# Shaping a minibinder for thiamine phosphate synthase

A valine on a helix of thiamine phosphate synthase from Bacteroidales offers a binder a small hydrophobic knob, with more helical surface and a proline-containing loop nearby. This enzyme is the target, and the binder is a miniprotein of 64 residues.

Target sequence: MLKIAITPENIDEKNEAAMVCTLITNGWDRVHLRHPSASPADMRRLIEAIPPQMHTRLVIHDHFDLISRYRLGGLHLNRRCPVAPHGYSGGLSRSCHSIDEVMAGGTMDYVTLSPVFDSISKSGYMAAYSHEELLRLSGAPTKVIALGGVNPERIDFLKRYNFTGFAMLGALPWGENVGRMTDFISRLNKEL

Starting binder: VTVEPGRRYSDAEVRRLFRALLAEVRAEAGDEPNVVALGLVRRSGAINEDVARRLYPLFREEFR

Here is the predicted structure of the unmutated complex.
């Protein structure tokens, strides 16, 4: 399964680059630098703190003109930034919030489907979609990445359906340290 | 010290690289663990990711 990390909303100027490098070096396929409120200058400082050879594994959600400055791994289309720059031919991904959106197709390397896991699961209902809805993903025209409430304990559930991978944000120890991040990666690898 | 792209290193060589790189990073950037981890990646992972990955257990021992 593809392993995708998503950064918290606010840049941790001190530590985020070290966490991103730790994920990439330990086998994560993409890191989505999602910072809706960051300035272009903030984004440049973050990207430049990461070794250039790793830039092809970075995906940005905002400030798409940065593709002219850095050899980034792709753009993630979303409601704030719904269109790639004219003439862009690099990696593309898109947010989907329903199975119908996933099945509509498009020219994407992958799409995210969110939320897959519902916080209302306190009633014993873990997934936001029924078994029959998730079975429709077998006909998906693109690679589908599970997002929303994904953690190591839920990976076996994802394996039952046509998910190419997963994306994690809240389950990752972003606000901690490199040691905690490497421990998390080691635990997750036991579930894969 | 210089990490070579694509070169396969023995475990003994990786330990020696770790000590040399750690000394260089400490001299330039100090002892804060996340700063050191980033410095090690910049000097190894940009060049040889297999070496960079194999430095993490040694980093963990050093910075428990």
């Amino acid at each position: 399964m593809l392993k995708i990390a998503i950064t918290p909303e606010n840049i941790d100027e001190k530590n985020e680059a070290a966490m991103v490098c730790t994920l990439i070096t330990n086998g994560w396929d993409r890191v989505h630098l999602r910072h809706p409120s960051a300035s272009p200058a903030d984004m440049r400082r973050l990207i430049e703190a990461i070794p250039p050879q790793m830039h092809t594994r970075l995906v940005i959600h905002d400030h798409f003109d940065l593709i002219s400055r850095y050899r980034l791994g792709g753009l993630h289309l979303n409601r704030r930034c719904p269109v790639a720059p004219h003439g862009y031919s690099g990696g593309l991904s898109r947010s989907c919030h329903s199975i119908d959106e996933v099945m509509a197709g498009g020219t994407m390397d992958y799409v995210t489907l969110s939320p897959v896991f519902d916080s209302i699961s306190k009633s014993g209902y873990m997934a936001a979609y029924s078994h029959e809805e998730l079975l429709r993903l077998s006909g998906a025209p693109t690679k589908v990445i599970a997002l929303g409430g994904v953690n190591p304990e839920r990976i076996d559930f994802l394996k039952r359906y046509n998910f190419t991978g997963f994306a994690m944000l809240g389950a990752l120890p972003w606000g901690e340290n490199v040691g905690r991040m490497t421990d998390f990666i080691s635990r997750l690898n036991k579930e894969l | 010290v210089t990490v070579e792209p694509g070169r396969r290193y023995s475990d003994a060589e990786v330990r020696r690289l770790f000590r040399a790189l750690l000394a260089e990073v400490r001299a330039e950037a100090g002892d804060e663990p996340n700063v050191v981890a980033l410095g090690l990646v910049r000097r190894s992972g940009a060049i040889n990711e297999d070496v960079a990955r194999r430095l993490y257990p040694l980093f963990r021992e050093e910075f428990r």

All structures and outcomes here are model predictions, so experiments might show something different. Each round makes substitutions in the running best, which at first is the starting binder.

## Round 1

Binder A37, in helix 2, rests against target V178. Does A to L at position 37 impair predicted binding?

Yes, severely. No reliable bound pose emerges, and the substitution is dropped. The space beside the valine may be closely fitted to alanine's methyl group.

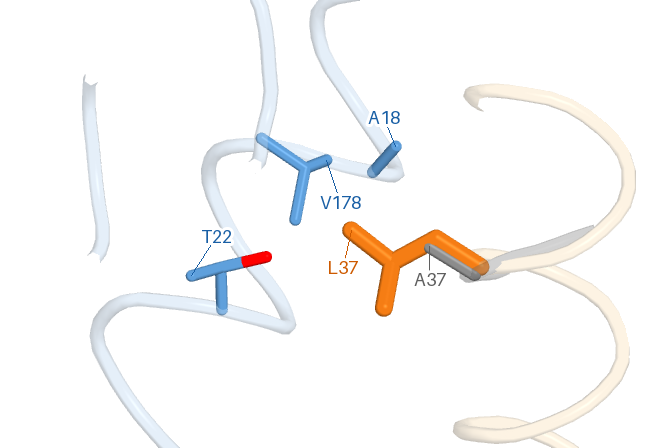
A to L at position 37, overlaid on the earlier pose near target A18, T22 and V178, with the old side chain gray, the new one orange and target residues blue. Here and below, any dashes link polar atoms that lie close in one sampled model; the description keeps to bonds found in a majority of the models.

## Round 2

In helix 3, binder A52 grazes target T25, while Y56 hydrogen-bonds to target T22 and lies against T22, T25, V178 and T182. How does A to V at position 52, with Y to N at position 56, compare with the running best?

Its predicted affinity falls far short, and its placement is uncertain. Losing the broad aromatic ring is a plausible cause, though the valine could also contribute.

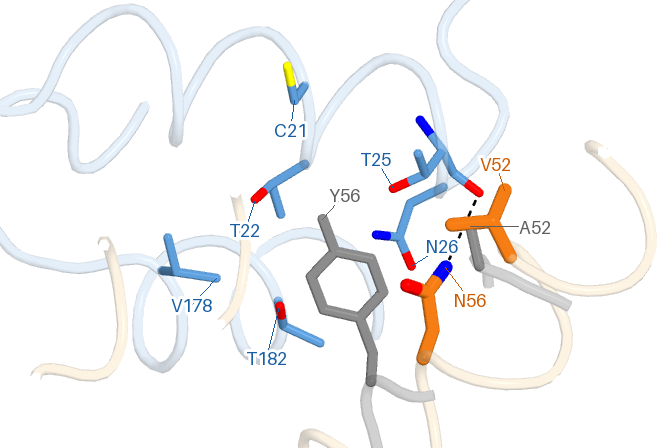
Y to N at position 56 and A to V at position 52, near target T22, T25 and V178.

## Round 3

Binder L38, in helix 2, contacts target A17 and A18, and binder E49, in helix 3, forms a salt bridge with target R57. Does L to F at position 38, with E to R at position 49, hurt or help?

It hurts predicted binding badly, leaving no dependable pose. The ring may fit poorly, or the new arginine may repel target R57.

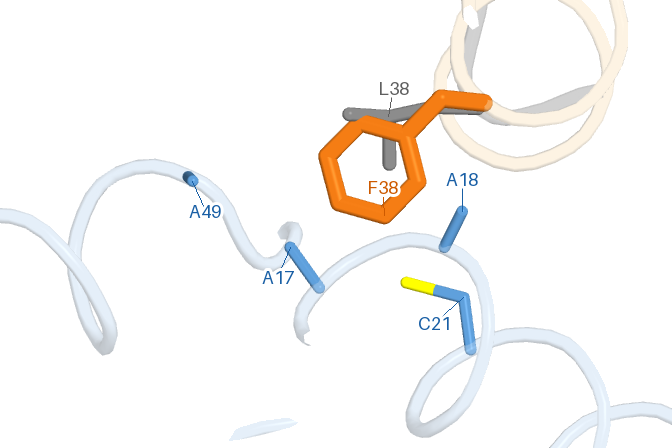
L to F at position 38, overlaid on the earlier pose near target A17, A18 and C21.

## Round 4

Binder L38 meets target A17 and A18, while binder Y56 spans target T22, T25, V178 and T182. Is L to W at position 38, with Y to H at position 56, better, worse or the same for binding?

Much worse, the model predicts, and it cannot place the binder reliably. Tryptophan adds bulk and histidine shortens the ring's reach, so either might spoil the fit.

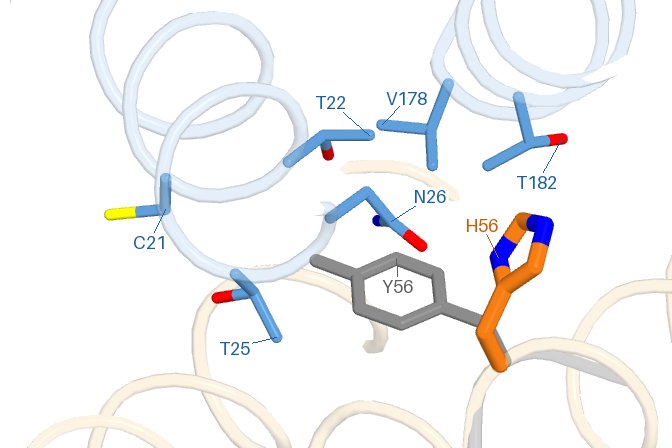
Y to H at position 56, overlaid on the earlier pose near target T22, T25 and V178.

## Round 5

Binder E49 pairs with target R57, and binder R53, also in helix 3, hydrogen-bonds to the backbone of target T25. Does E to L at position 49, with R to T at position 53, impair binding?

Yes, predicted binding drops sharply, with no trustworthy pose. Leucine cannot form a salt bridge and threonine is probably too short to reach that backbone, but their separate costs are unknown.

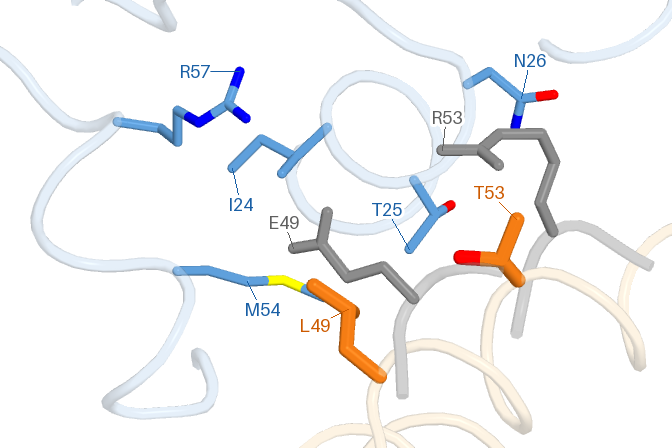
E to L at position 49 and R to T at position 53, near target T25 and R57.

## Round 6

Binder A52 only brushes target T25. How does A to N at position 52 compare with the running best in affinity?

It falls far below in the prediction, and its bound position is unresolved. So slight a contact does not explain the loss. Asparagine may lack room or weaken the helix, which it favors less than alanine does.

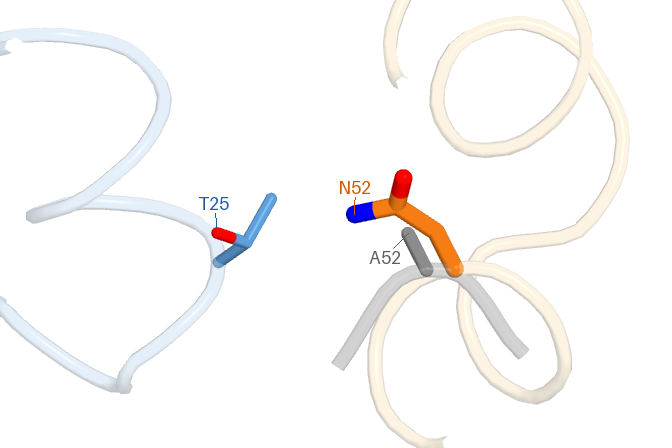
A to N at position 52, beside target T25.

## Round 7

The methyl group of binder A37 touches target V178. Does A to G at position 37 hurt or help?

It greatly hurts modelled binding, and no clear pose remains. Glycine removes the methyl and can loosen a helix. Since leucine also loses, this position seems to need a side chain of about alanine's size.

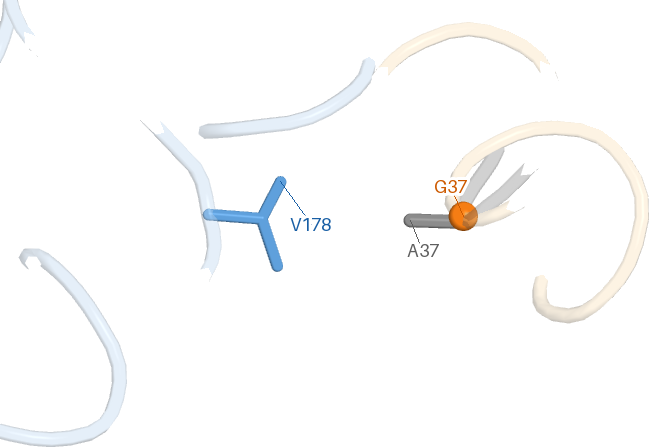
A to G at position 37, overlaid on the earlier pose beside target V178.

## Round 8

In helix 2, binder A37 sits against target V178, and binder R42 hydrogen-bonds to the backbone of target A49. Is A to V at position 37, with R to P at position 42, better, worse or the same?

Far worse for predicted binding, with no convincing placement. Branched valine may crowd the contact, and proline may disrupt the helix.

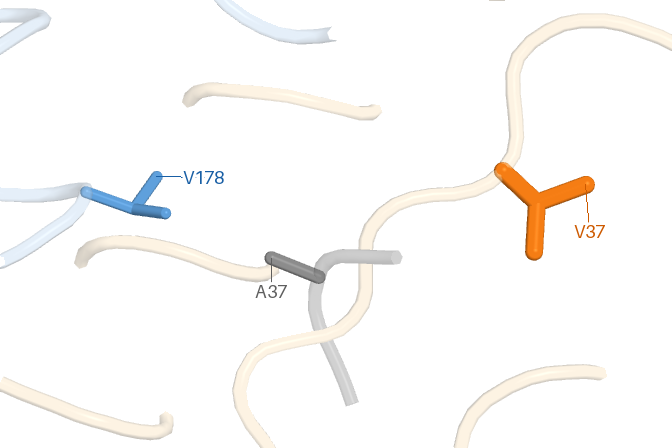
A to V at position 37, overlaid on the earlier pose beside target V178.

## Round 9

Binder L38 lies against target A17 and A18. Does L to F at position 38, on its own, impair binding?

Yes, predicted binding is heavily impaired and the pose is uncertain. Phenylalanine is thus damaging even without the charge reversal of round 3, perhaps because a flat ring cannot mimic leucine's branched tip.

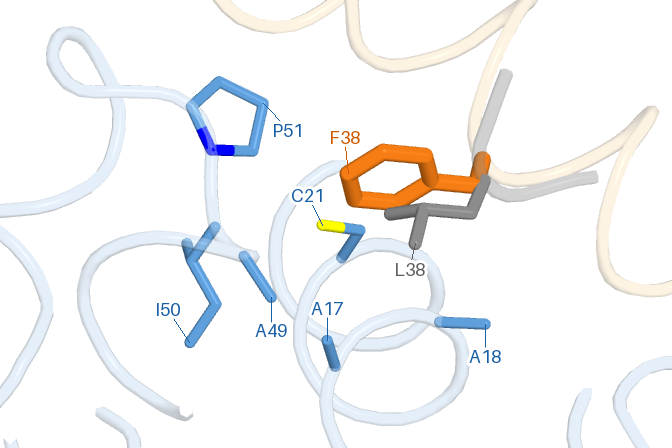
L to F at position 38, among target A17, A18, C21 and P51.

## Round 10

Binder L38 covers target A17 and A18, and binder A52 skims target T25. How does L to V at position 38, with A to L at position 52, compare with the running best?

Its computed affinity falls well short, without a settled pose. Both positions stay hydrophobic, which suggests that size and shape matter at one or both.

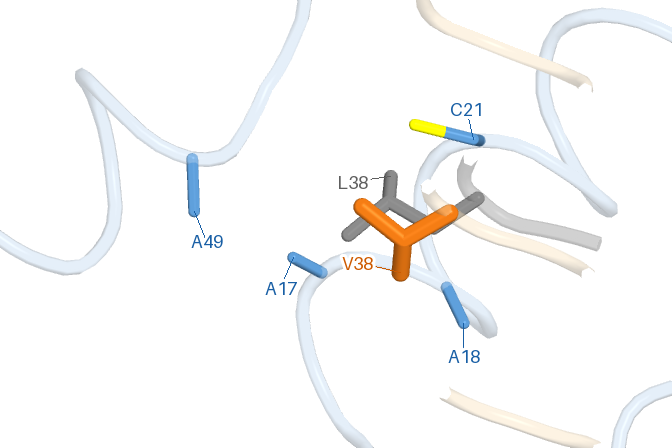
L to V at position 38, near target A17, A18 and C21.

## Round 11

Binder L38 touches target A17 and A18, while binder F59, in helix 3, leans on target V178. Does L to Y at position 38, with F to H at position 59, hurt or help?

It hurts predicted binding, plainly though not drastically, and the new contacts cannot be assigned. Both substitutions bring polar groups to hydrophobic contacts, which may be costly.

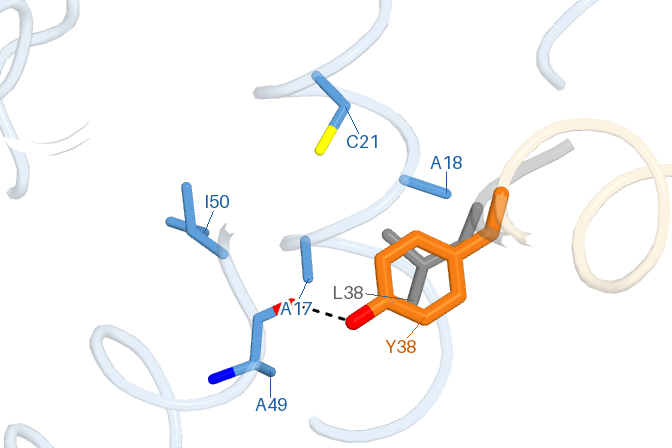
L to Y at position 38, near target A17, A18, C21 and I50.

## Round 12

Binder A52 lightly touches target T25, and binder Y56 hydrogen-bonds to target T22 while covering its neighbors. Is A to H at position 52, with Y to H at position 56, better, worse or the same?

Much worse in the prediction, with no reliable arrangement. Histidine may be too large at the first position or too short and polar at the second.

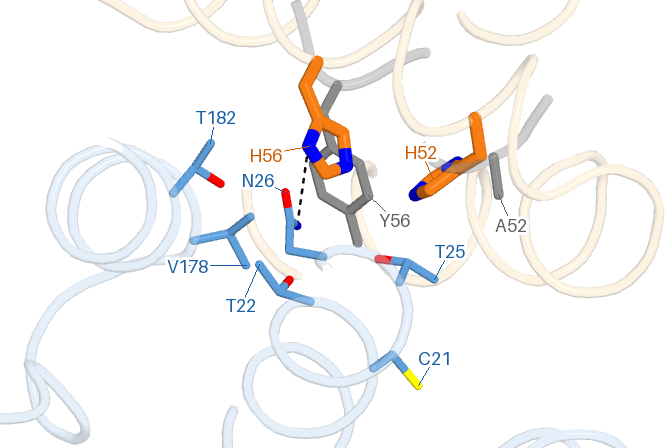
Y to H at position 56 and A to H at position 52, near target T22, T25 and V178.

## Round 13

Binder L38 rests on target A17 and A18, and binder R42 bonds to the backbone of target A49. Does L to M at position 38, with R to E at position 42, impair binding?

Yes, the predicted loss is large and the pose is doubtful. Glutamate cannot donate a hydrogen bond as arginine does, and flexible methionine may fit less snugly than leucine.

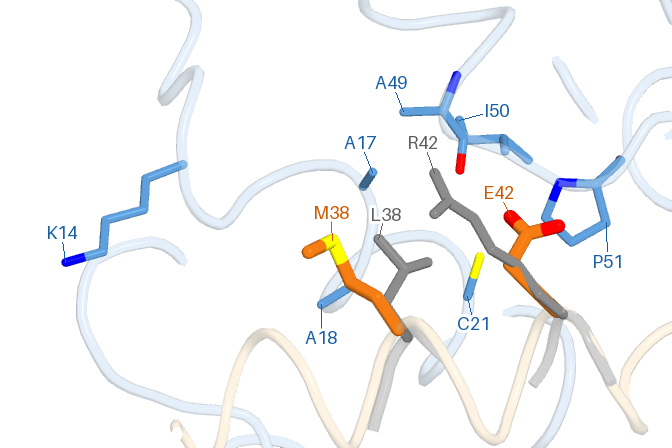
L to M at position 38 and R to E at position 42, overlaid on the earlier pose near target A17, A18 and A49.

## Round 14

Binder R42 reaches the target through its hydrogen bond to the backbone of target A49. How does R to W at position 42 compare with the running best?

It far outperforms it in predicted affinity and becomes the new running best. W42 keeps the hydrogen bond and also lies across target A49, I50, P51 and P52, although binder Y56 loses touch with target T182. The likely advantage is that an indole can donate a hydrogen bond while offering a broad aromatic face to proline rings.

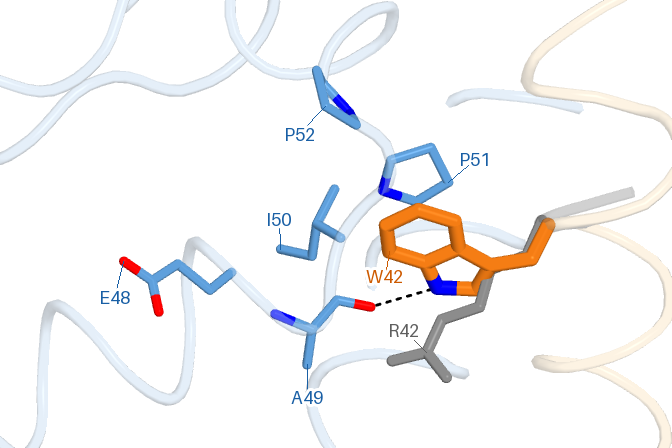
R to W at position 42, beside target A49, I50, P51 and P52.

## Round 15

With W42 in place, binder A46 in helix 2 touches target P51, while binder R60 in helix 3 contacts target G179 and forms a salt bridge with D183. Does A to Y at position 46, with R to Y at position 60, hurt or help?

It hurts predicted binding, so neither substitution is kept. The binder shifts, with Y46 only grazing target Q53 and Y60 contacting target T22 and T182 and hydrogen-bonding to T25. Binder F63 gains target V178 and binder R64 pairs with target D183, but binder Y56 loses target T22 and V178. The gains apparently fail to repay the losses.

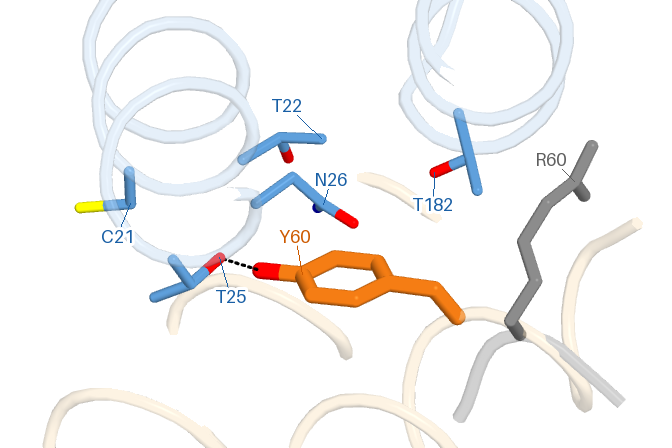
R to Y at position 60 near target T22, T25 and T182, with the old binder overlaid on the new pose.

## Round 16

Binder E32, in a loop, has no lasting target contact, and binder E49 now only brushes target R57. Is E to D at position 32, with E to K at position 49, better, worse or the same?

Far worse for computed binding, with no dependable pose, so the running best stands. Lysine might repel target R57, but these sparse contacts do not account for so large a loss.

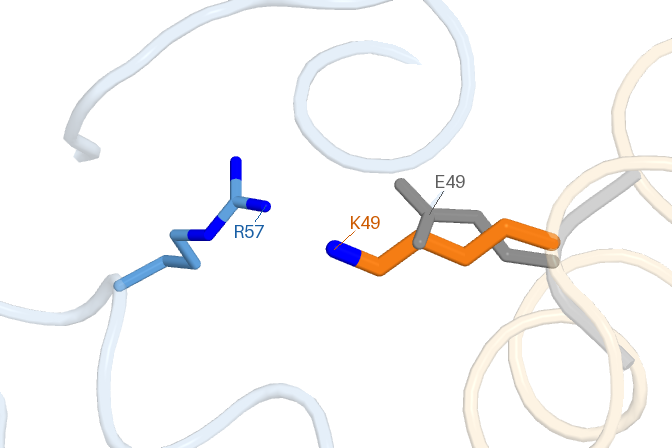
E to K at position 49, overlaid on the earlier pose beside target R57.

## Round 17

Binder N48, in a loop, makes no persistent target contact, while binder R60 meets target G179 and D183. Does N to P at position 48, with R to S at position 60, impair binding?

No, it improves predicted binding, and both substitutions are kept. P48 still lacks a stable contact, while S60 hydrogen-bonds to target N26 in a shifted pose. Binder S44 and the backbone of V41 gain hydrogen bonds to target Q53, and binder F63 reaches target V178. Binder A46 leaves target P51, and binder Y56 leaves target T22. Proline may stiffen the loop and serine may allow a different seating, but neither is tested alone.

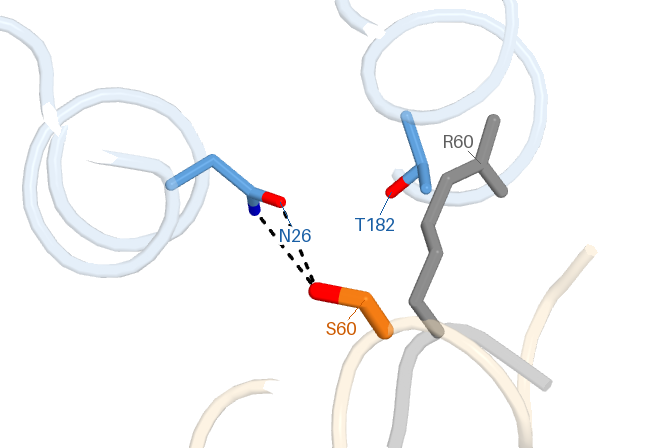
R to S at position 60 near target N26 and T182, with the old binder overlaid on the new pose.

## Which design comes out best?

The overall best carries R to W at position 42, N to P at position 48 and R to S at position 60. Its predicted binding is far better than the starting binder's, and its interface is modelled with confidence.

Final binder: VTVEPGRRYSDAEVRRLFRALLAEVRAEAGDEPNVVALGLVWRSGAIPEDVARRLYPLFSEEFR

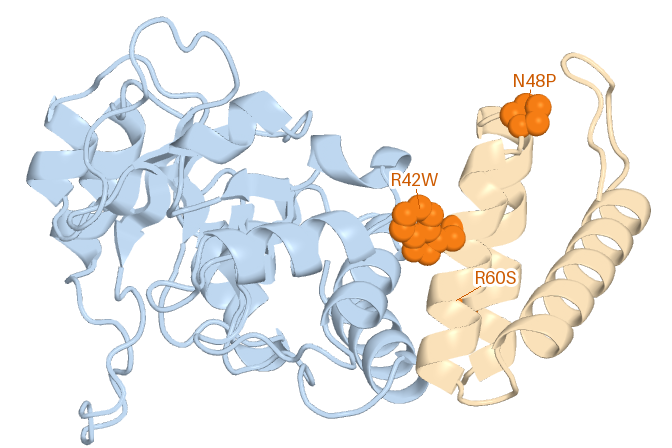
The final complex, with the target pale blue, the binder pale orange and side chains that differ from the start as orange spheres.

## What does this target want from a binder?

The predictions favor a helix with closely fitted hydrophobic side chains. Tryptophan at binder position 42 covers target A49 through P52 and bonds to the backbone. Alanine at 37 fits target V178, leucine at 38 meets target A17, A18 and P51, and valine at 41 meets target C21, P51 and M54. Polar binder residues N34 and S44 flank this core, bonding to target N15 and Q53 respectively.

Further along the favored binder, aromatic Y56 and F63 rest on target T25 and V178, small polar S60 bonds to target N26, and positive R64 pairs with target D183. The support for S60 comes only in combination with P48.

The predictions argue directly against leucine or glycine at binder position 37, phenylalanine at 38 and asparagine at 52. Other replacements of L38 or A52, and any tried for E49 or Y56, also look best avoided, though that evidence comes from paired substitutions.